# Substitutions in a minibinder against a Streptosporangiales SH3 domain-containing protein

The target was an SH3 domain-containing protein from Streptosporangiales.

Target sequence: MHVRRATMTGLLMALSLSGPLTAQTAMAARLYDFAAQGVIIWSEPRAGSIRNGLGYAGQGFQSDRVDRHAHYQCDHFATDQWHHGRNVTTGVVGWVPACNLADPD

Starting binder sequence: MSNEEKKAIAKGAMAKLDKILKEHNSKLSEKDFEKIEKIAANLSKAYVNPESVSDEEMEKFIKDFKEFVEDFFARQ

Backbone model:
Amino acid sequence: MHVRRATMTGLLMALSLSGPLTAQTAMAARLYDFAAQGVIIWSEPRAGSIRNGLGYAGQGFQSDRVDRHAHYQCDHFATDQWHHGRNVTTGVVGWVPACNLADPD
Amino acid sequence: MSNEEKKAIAKGAMAKLDKILKEHNSKLSEKDFEKIEKIAANLSKAYVNPESVSDEEMEKFIKDFKEFVEDFFARQ
Repeated sequence: MHVRRATMTGLLMALSLSGPLTAQTAMAARLYDFAAQGVIIWSEPRAGSIRNGLGYAGQGFQSDRVDRHAHYQCDHFATDQWHHGRNVTTGVVGWVPACNLADPD
Repeated sequence: MSNEEKKAIAKGAMAKLDKILKEHNSKLSEKDFEKIEKIAANLSKAYVNPESVSDEEMEKFIKDFKEFVEDFFARQ
């Protein structure tokens, strides 16, 4: 039942495994900004679902998941990549197409 | 009005507009959405950068917000 300290080399093996587990944890904490004014945060990863709220530059969007879903046309380019997350200013949760997000400065 | 007060008012007003978007989605026209977007953009400026918003501008932003909410619910 108990894992013994004789697995101290397991800590080194945990470092070799830390890449995938750390990457999954790090993706859940990734902070973006809104790339346009009035970005819709959708209830589902498709245009035409419920508009849960809005995002504006400077508010921040904390992404916890990215998946491929419906094609979405932004002003400059299109994507099928969608982020699930939270507007950190307003608390609104939902889906934002990747072409409406930007890296923070 | 202090910058902290501008931010607090703006945060609360934006939260109410987002709640209207989500809970009254089927009752919002595209014109209603455009008004919400404009009002929320001004409130976001007051939240993110309150020092750039004069007391007169902030009073206008609050007035626009209150008028939209009152008019929208009067139509229901």

All structures and binding outcomes described here were predicted computationally, and none was measured.

## Arginine in place of Lys11

The first mutant put arginine in place of Lys11, a residue in the binder's first helix that only grazed target Thr89. It was a better predicted binder and became the parent sequence. Arg11 touched Thr89 just as lightly, so the contacts did not explain the gain.

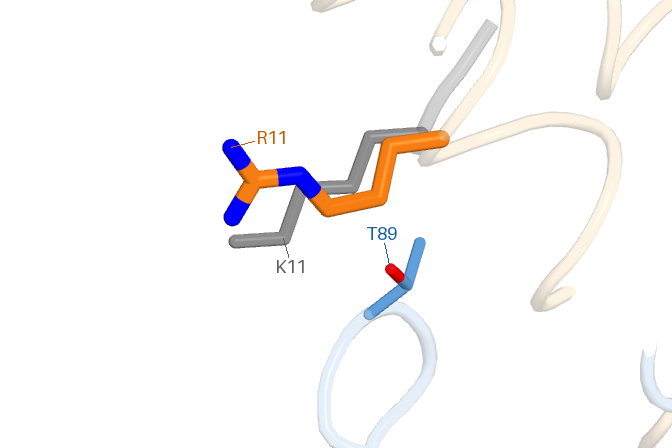
Arginine (orange) in place of binder Lys11 (gray), with target Thr89 (blue). These views use one predicted model apiece and draw its polar contacts as dashes; the discussion ignores those that don't recur across predictions.

## Histidine in place of Asn25

Further along the first helix, histidine replaced Asn25, which rested against Ile50 in a target loop. Predicted binding was stronger, and His25 joined Arg11 in the parent sequence. The histidine kept the same partner, and its flat ring may have offered the nonpolar isoleucine more surface than the small amide had.

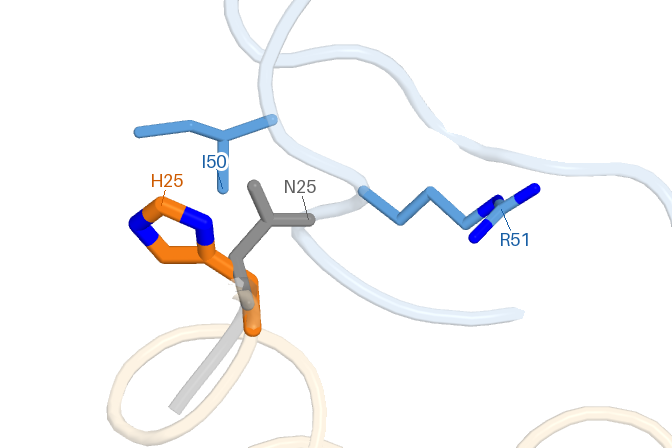
Histidine in place of binder Asn25, with target Ile50 and Arg51.

## Methionine in place of Arg11

Methionine took the place of binder Arg11, which had only glancing contact with target Thr89. This mutant was a poorer predicted binder, so arginine stayed. Met11 actually packed more fully against Thr89, suggesting that charge or polarity mattered more at this peripheral position than closer contact did.

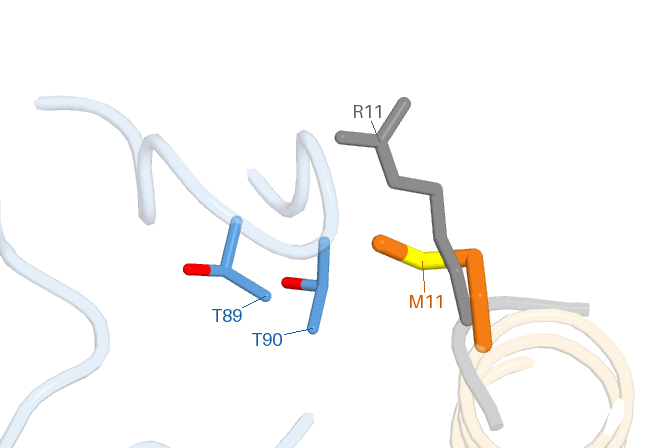
Methionine in place of binder Arg11, with target Thr89 and Thr90.

## Valine in place of Ala41

In the binder's second helix, valine was put in place of Ala41, which lay against the target loop residue Tyr56. Predicted binding was far weaker, and alanine was retained. The mutant could not be placed on the target with confidence. Valine branches close to the backbone and may have crowded the tyrosine.

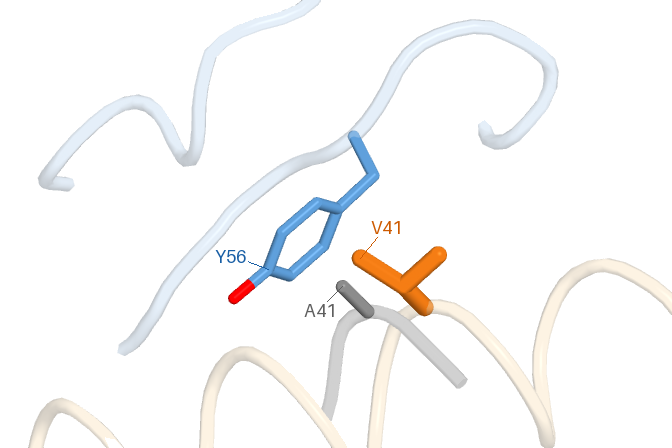
Valine in place of binder Ala41, with target Tyr56.

## Aspartate in place of Phe33

This mutant had aspartate in place of Phe33, whose ring reached from the second helix to target Ile40, Arg51 and Leu54. It was a much poorer predicted binder and was set aside. No reliable arrangement of the complex emerged. A short, charged side chain was probably a bad match for the nonpolar isoleucine and leucine.

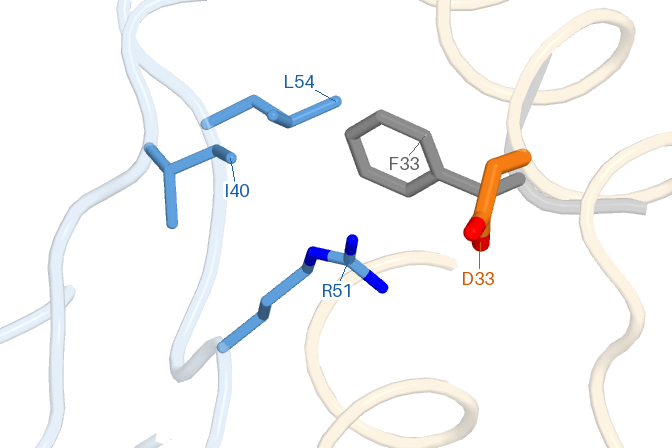
Aspartate in place of binder Phe33, overlaid on the parent's pose, with target Ile40, Arg51 and Leu54.

## Glutamate in place of Phe33

Glutamate was also tested in place of binder Phe33, against the same target patch of Ile40, Arg51 and Leu54. Predicted binding fell far below that of the parent sequence, which stayed unchanged. Glu33 formed a salt bridge with Arg51 but lost the ring's packing. The charge pair apparently could not make up for uncovering the hydrophobic surface.

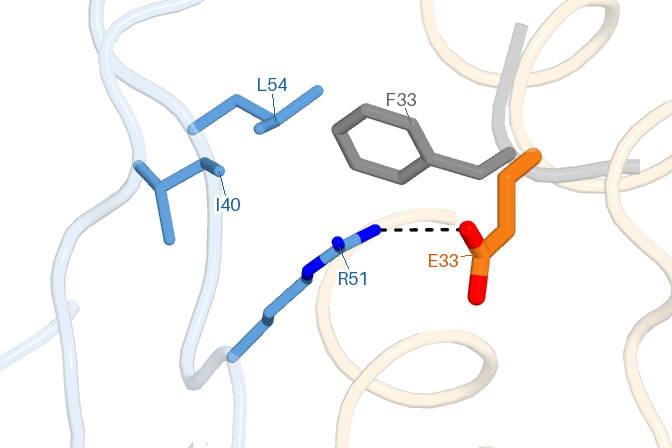
Glutamate in place of binder Phe33, with target Ile40, Arg51 and Leu54.

## Tyrosine in place of Ser44

Tyrosine replaced Ser44, a second-helix residue that sat against target Tyr56 and hydrogen-bonded to target Gln59. The result was a far poorer predicted binder, and serine was kept. The prediction gave no dependable binding mode. Tyrosine also has a hydroxyl, but carries it at the end of a large ring that probably did not fit.

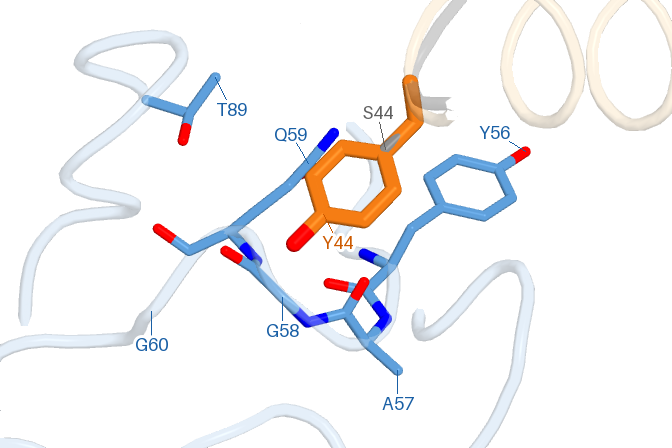
Tyrosine in place of binder Ser44, overlaid on the parent's pose, with target Tyr56, Ala57, Gly58, Gln59, Gly60 and Thr89.

## Valine in place of Ser44

The next substitution put valine in place of binder Ser44, the partner of target Tyr56 and Gln59. Predicted binding was much weaker, and the mutant was dropped. Its position on the target was uncertain. Valine is fairly small, but its side chain cannot hydrogen-bond, and losing the link to Gln59 may have compounded any crowding.

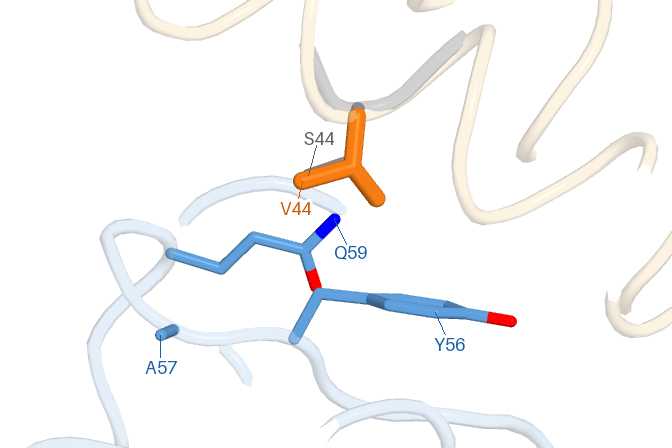
Valine in place of binder Ser44, overlaid on the parent's pose, with target Tyr56, Ala57 and Gln59.

## Methionine in place of Ser44

Flexible, unbranched methionine was tried in place of binder Ser44, again beside target Tyr56 and Gln59. It made a much poorer predicted binder, leaving the parent sequence as it was. No trustworthy complex was obtained. With aromatic, branched and flexible replacements all disfavored, the site seemed to need serine's small size, its well-placed hydroxyl, or both.

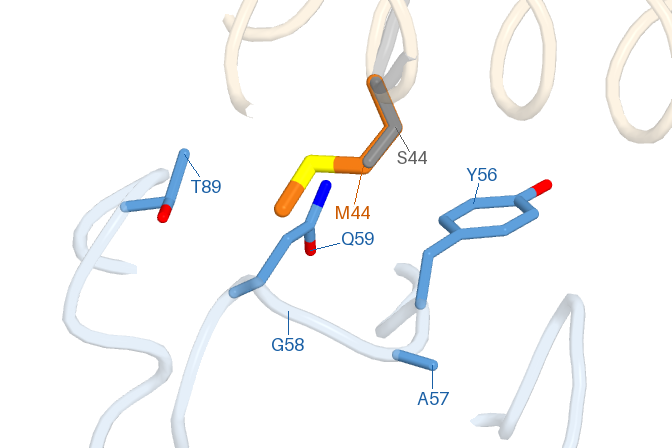
Methionine in place of binder Ser44, overlaid on the parent's pose, with target Tyr56, Ala57, Gly58, Gln59 and Thr89.

## Leucine in place of Asp18

Leucine replaced Asp18 in the first helix, where the aspartate met target Gly53 and Val92 and hydrogen-bonded to the backbone of target Leu54. Predicted binding weakened greatly, so Asp18 remained. The mutant had no well-defined placement. Leucine resembles aspartate in shape but has no side-chain acceptor, which probably left a backbone group on the target strand without a partner.

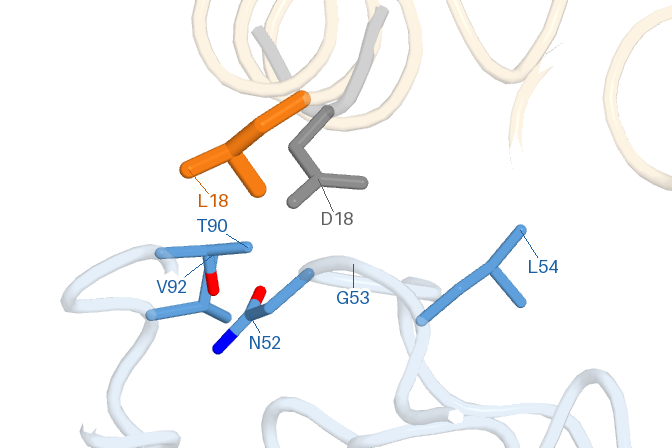
Leucine in place of binder Asp18, overlaid on the parent's pose, with target Asn52, Gly53, Leu54, Thr90 and Val92.

## Tryptophan in place of Phe33

Tryptophan in place of binder Phe33 enlarged the ring that covered target Ile40, Arg51 and Leu54. The mutant was a far poorer predicted binder and was not carried forward.

Trp33 kept those partners and added target Gly53, but the binder shifted. Binder Met14 now met target Tyr56, while binder Asp18 hydrogen-bonded to target Gln59 and lay against target Thr90. In exchange, Asp18 lost Gly53, Val92 and its bond to the Leu54 backbone. The larger ring likely pushed the binder out of register, and the new contacts did not appear to compensate.

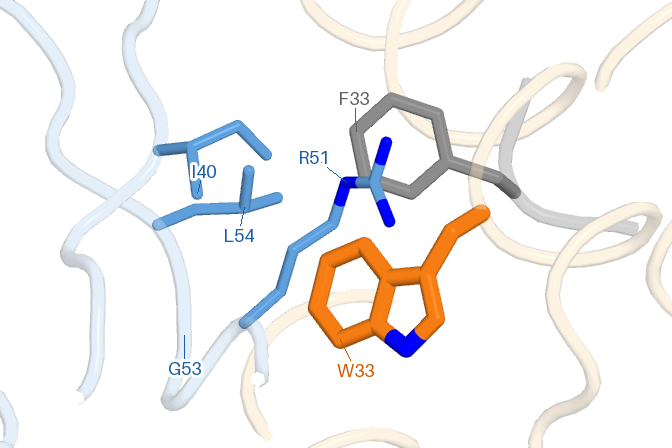
Tryptophan in place of binder Phe33, with target Ile40, Arg51, Gly53 and Leu54.

## Threonine in place of Ala41

Threonine was substituted for binder Ala41, which nestled against target Tyr56. Predicted binding was far weaker than for the parent sequence, and alanine stayed. Thr41 only brushed Tyr56, and binder Val48 lost contact with target Gly58. Threonine branches as valine does, so it may have held this stretch of helix away from the target loop.

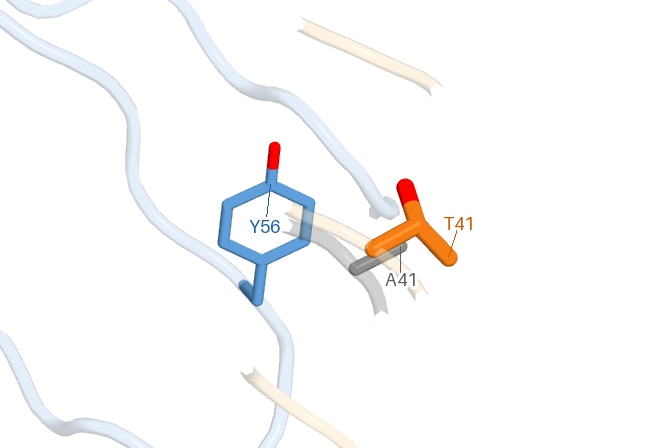
Threonine in place of binder Ala41, with target Tyr56.

## Leucine in place of Lys22

This mutant carried leucine in place of Lys22, a first-helix residue that lay along target Asn52. It was a much poorer predicted binder and was discarded. Leu22 scarcely reached Asn52. A long, flexible side chain with a charged tip probably suited this polar neighbor better than a shorter hydrophobic one.

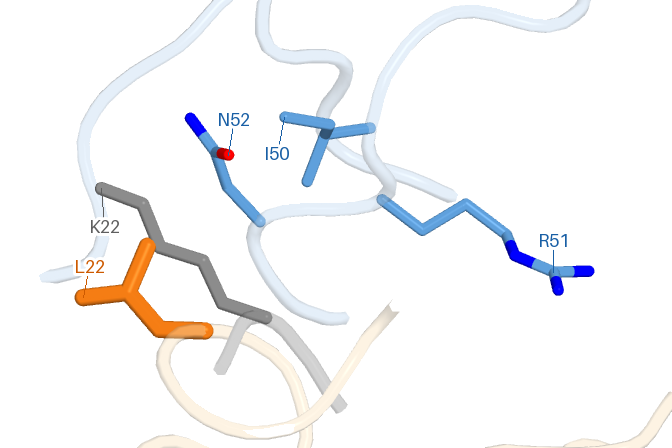
Leucine in place of binder Lys22, with target Ile50, Arg51 and Asn52.

## Proline in place of Asp18

Proline took the place of binder Asp18, which contacted target Gly53, Val92 and the Leu54 backbone. Much weaker predicted binding followed, and aspartate was retained. Pro18 kept only Val92, while binder Lys22 lost target Asn52 and binder Glu37 lost target Gly38. As with leucine, the missing hydrogen bond was a likely cause, and proline may also have distorted the helix.

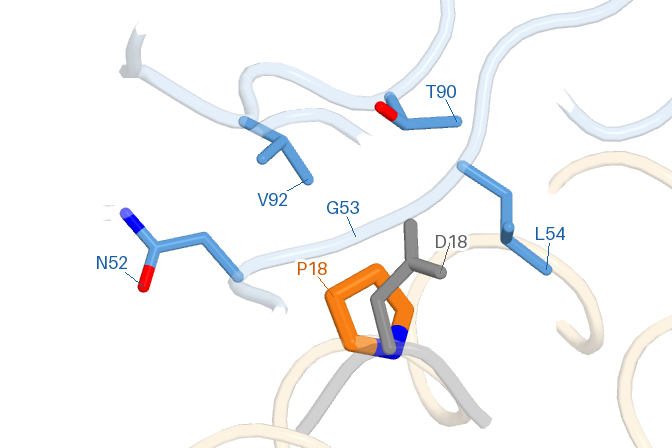
Proline in place of binder Asp18, with target Asn52, Gly53, Leu54, Thr90 and Val92.

## Leucine in place of Phe33

Leucine in place of binder Phe33 put an aliphatic side chain where the ring had met target Ile40, Arg51 and Leu54. This was a far poorer predicted binder, so the parent sequence kept phenylalanine. Leu33 made only a faint contact with Arg51. Hydrophobicity alone was apparently insufficient without the reach and flat face of the ring.

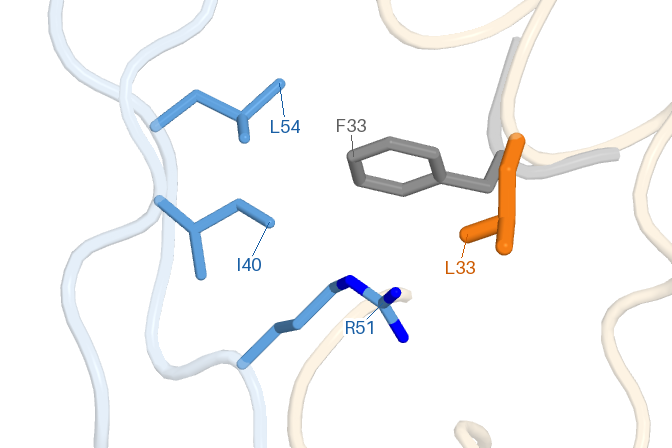
Leucine in place of binder Phe33, with target Ile40, Arg51 and Leu54.

## Valine in place of Leu28

Valine replaced Leu28, which sat in the loop between the binder's first and second helices and had no consistent contact with the target. Predicted binding was stronger, and this mutant became the parent sequence. Val28 lightly touched target Arg51, which hardly explained the gain. The smaller side chain may have helped the loop settle.

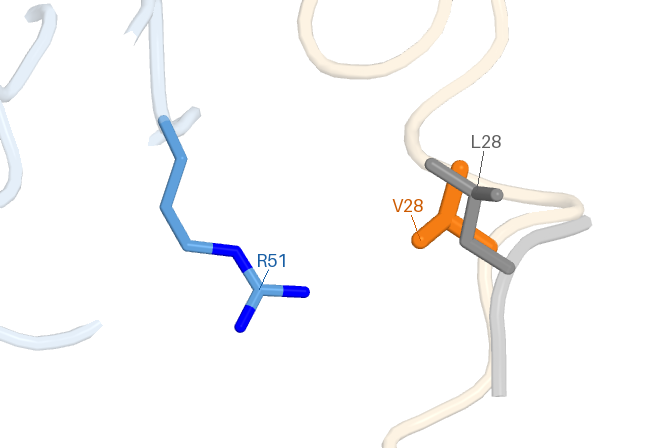
Valine in place of binder Leu28, with target Arg51.

## Glycine in place of Ala41

Glycine in place of binder Ala41 removed the methyl group next to target Tyr56. Predicted binding was essentially unchanged, and the parent sequence kept alanine. Gly41 hydrogen-bonded to Tyr56 through its backbone, which may have offset the lost packing and glycine's lower helix propensity.

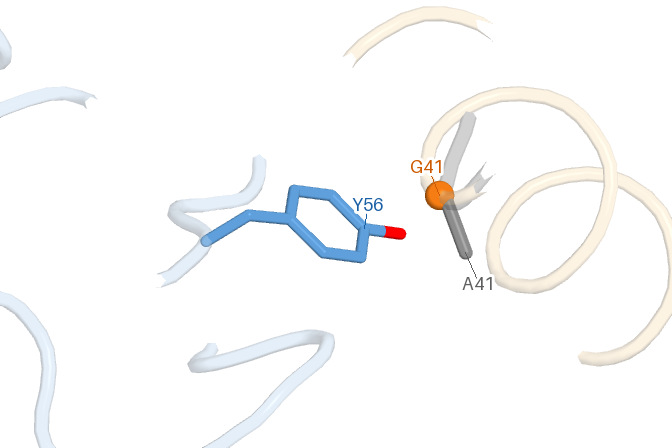
Glycine in place of binder Ala41, with target Tyr56.

## Arg11, His25 and Val28 together

The best design combined arginine in place of Lys11, histidine in place of Asn25 and valine in place of Leu28.

Final binder sequence: MSNEEKKAIARGAMAKLDKILKEHHSKVSEKDFEKIEKIAANLSKAYVNPESVSDEEMEKFIKDFKEFVEDFFARQ

It was a far better predicted binder than the starting design, and its interface was modelled with confidence. The main starting contacts all persisted, and binder Leu21 lay against target Arg51 as well as Gly53 and Leu54.

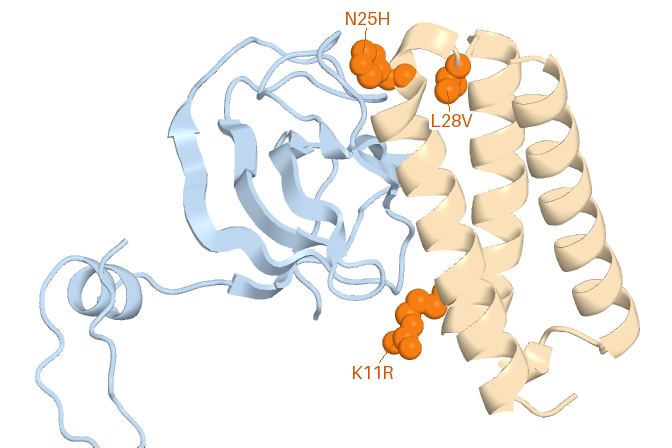
The final complex, with the target pale blue, the binder pale orange and the side chains that differ from the start as orange spheres.

## What the predictions favored against this target

The predictions favored a pair of helices anchored by binder Asp18, Phe33, Ala41 and Ser44. Position 18 called for a hydrogen-bond acceptor facing the target's Leu54 backbone, and position 33 for a phenylalanine-sized ring over target Ile40, Arg51 and Leu54. Beside target Tyr56, small residues were preferred: alanine or glycine at 41, and serine at 44 bonding to target Gln59. Lysine was favored over leucine at 22, next to target Asn52.

The modelled interface also retained a salt bridge from binder Glu30 to target Arg51, along with contacts from binder Leu21, Glu37, Ala40, Tyr47 and Val48, though none of these positions was varied. Gains in predicted binding came at the periphery, from arginine at 11, histidine at 25 and valine at 28.

The predictions argued against acidic, smaller or larger replacements for Phe33, branched residues at 41, bulkier ones at 44, and leucine or proline at 18. They also cautioned against judging a substitution by a new contact alone, since Met11, Glu33 and Trp33 each added or tightened an interaction while weakening predicted binding.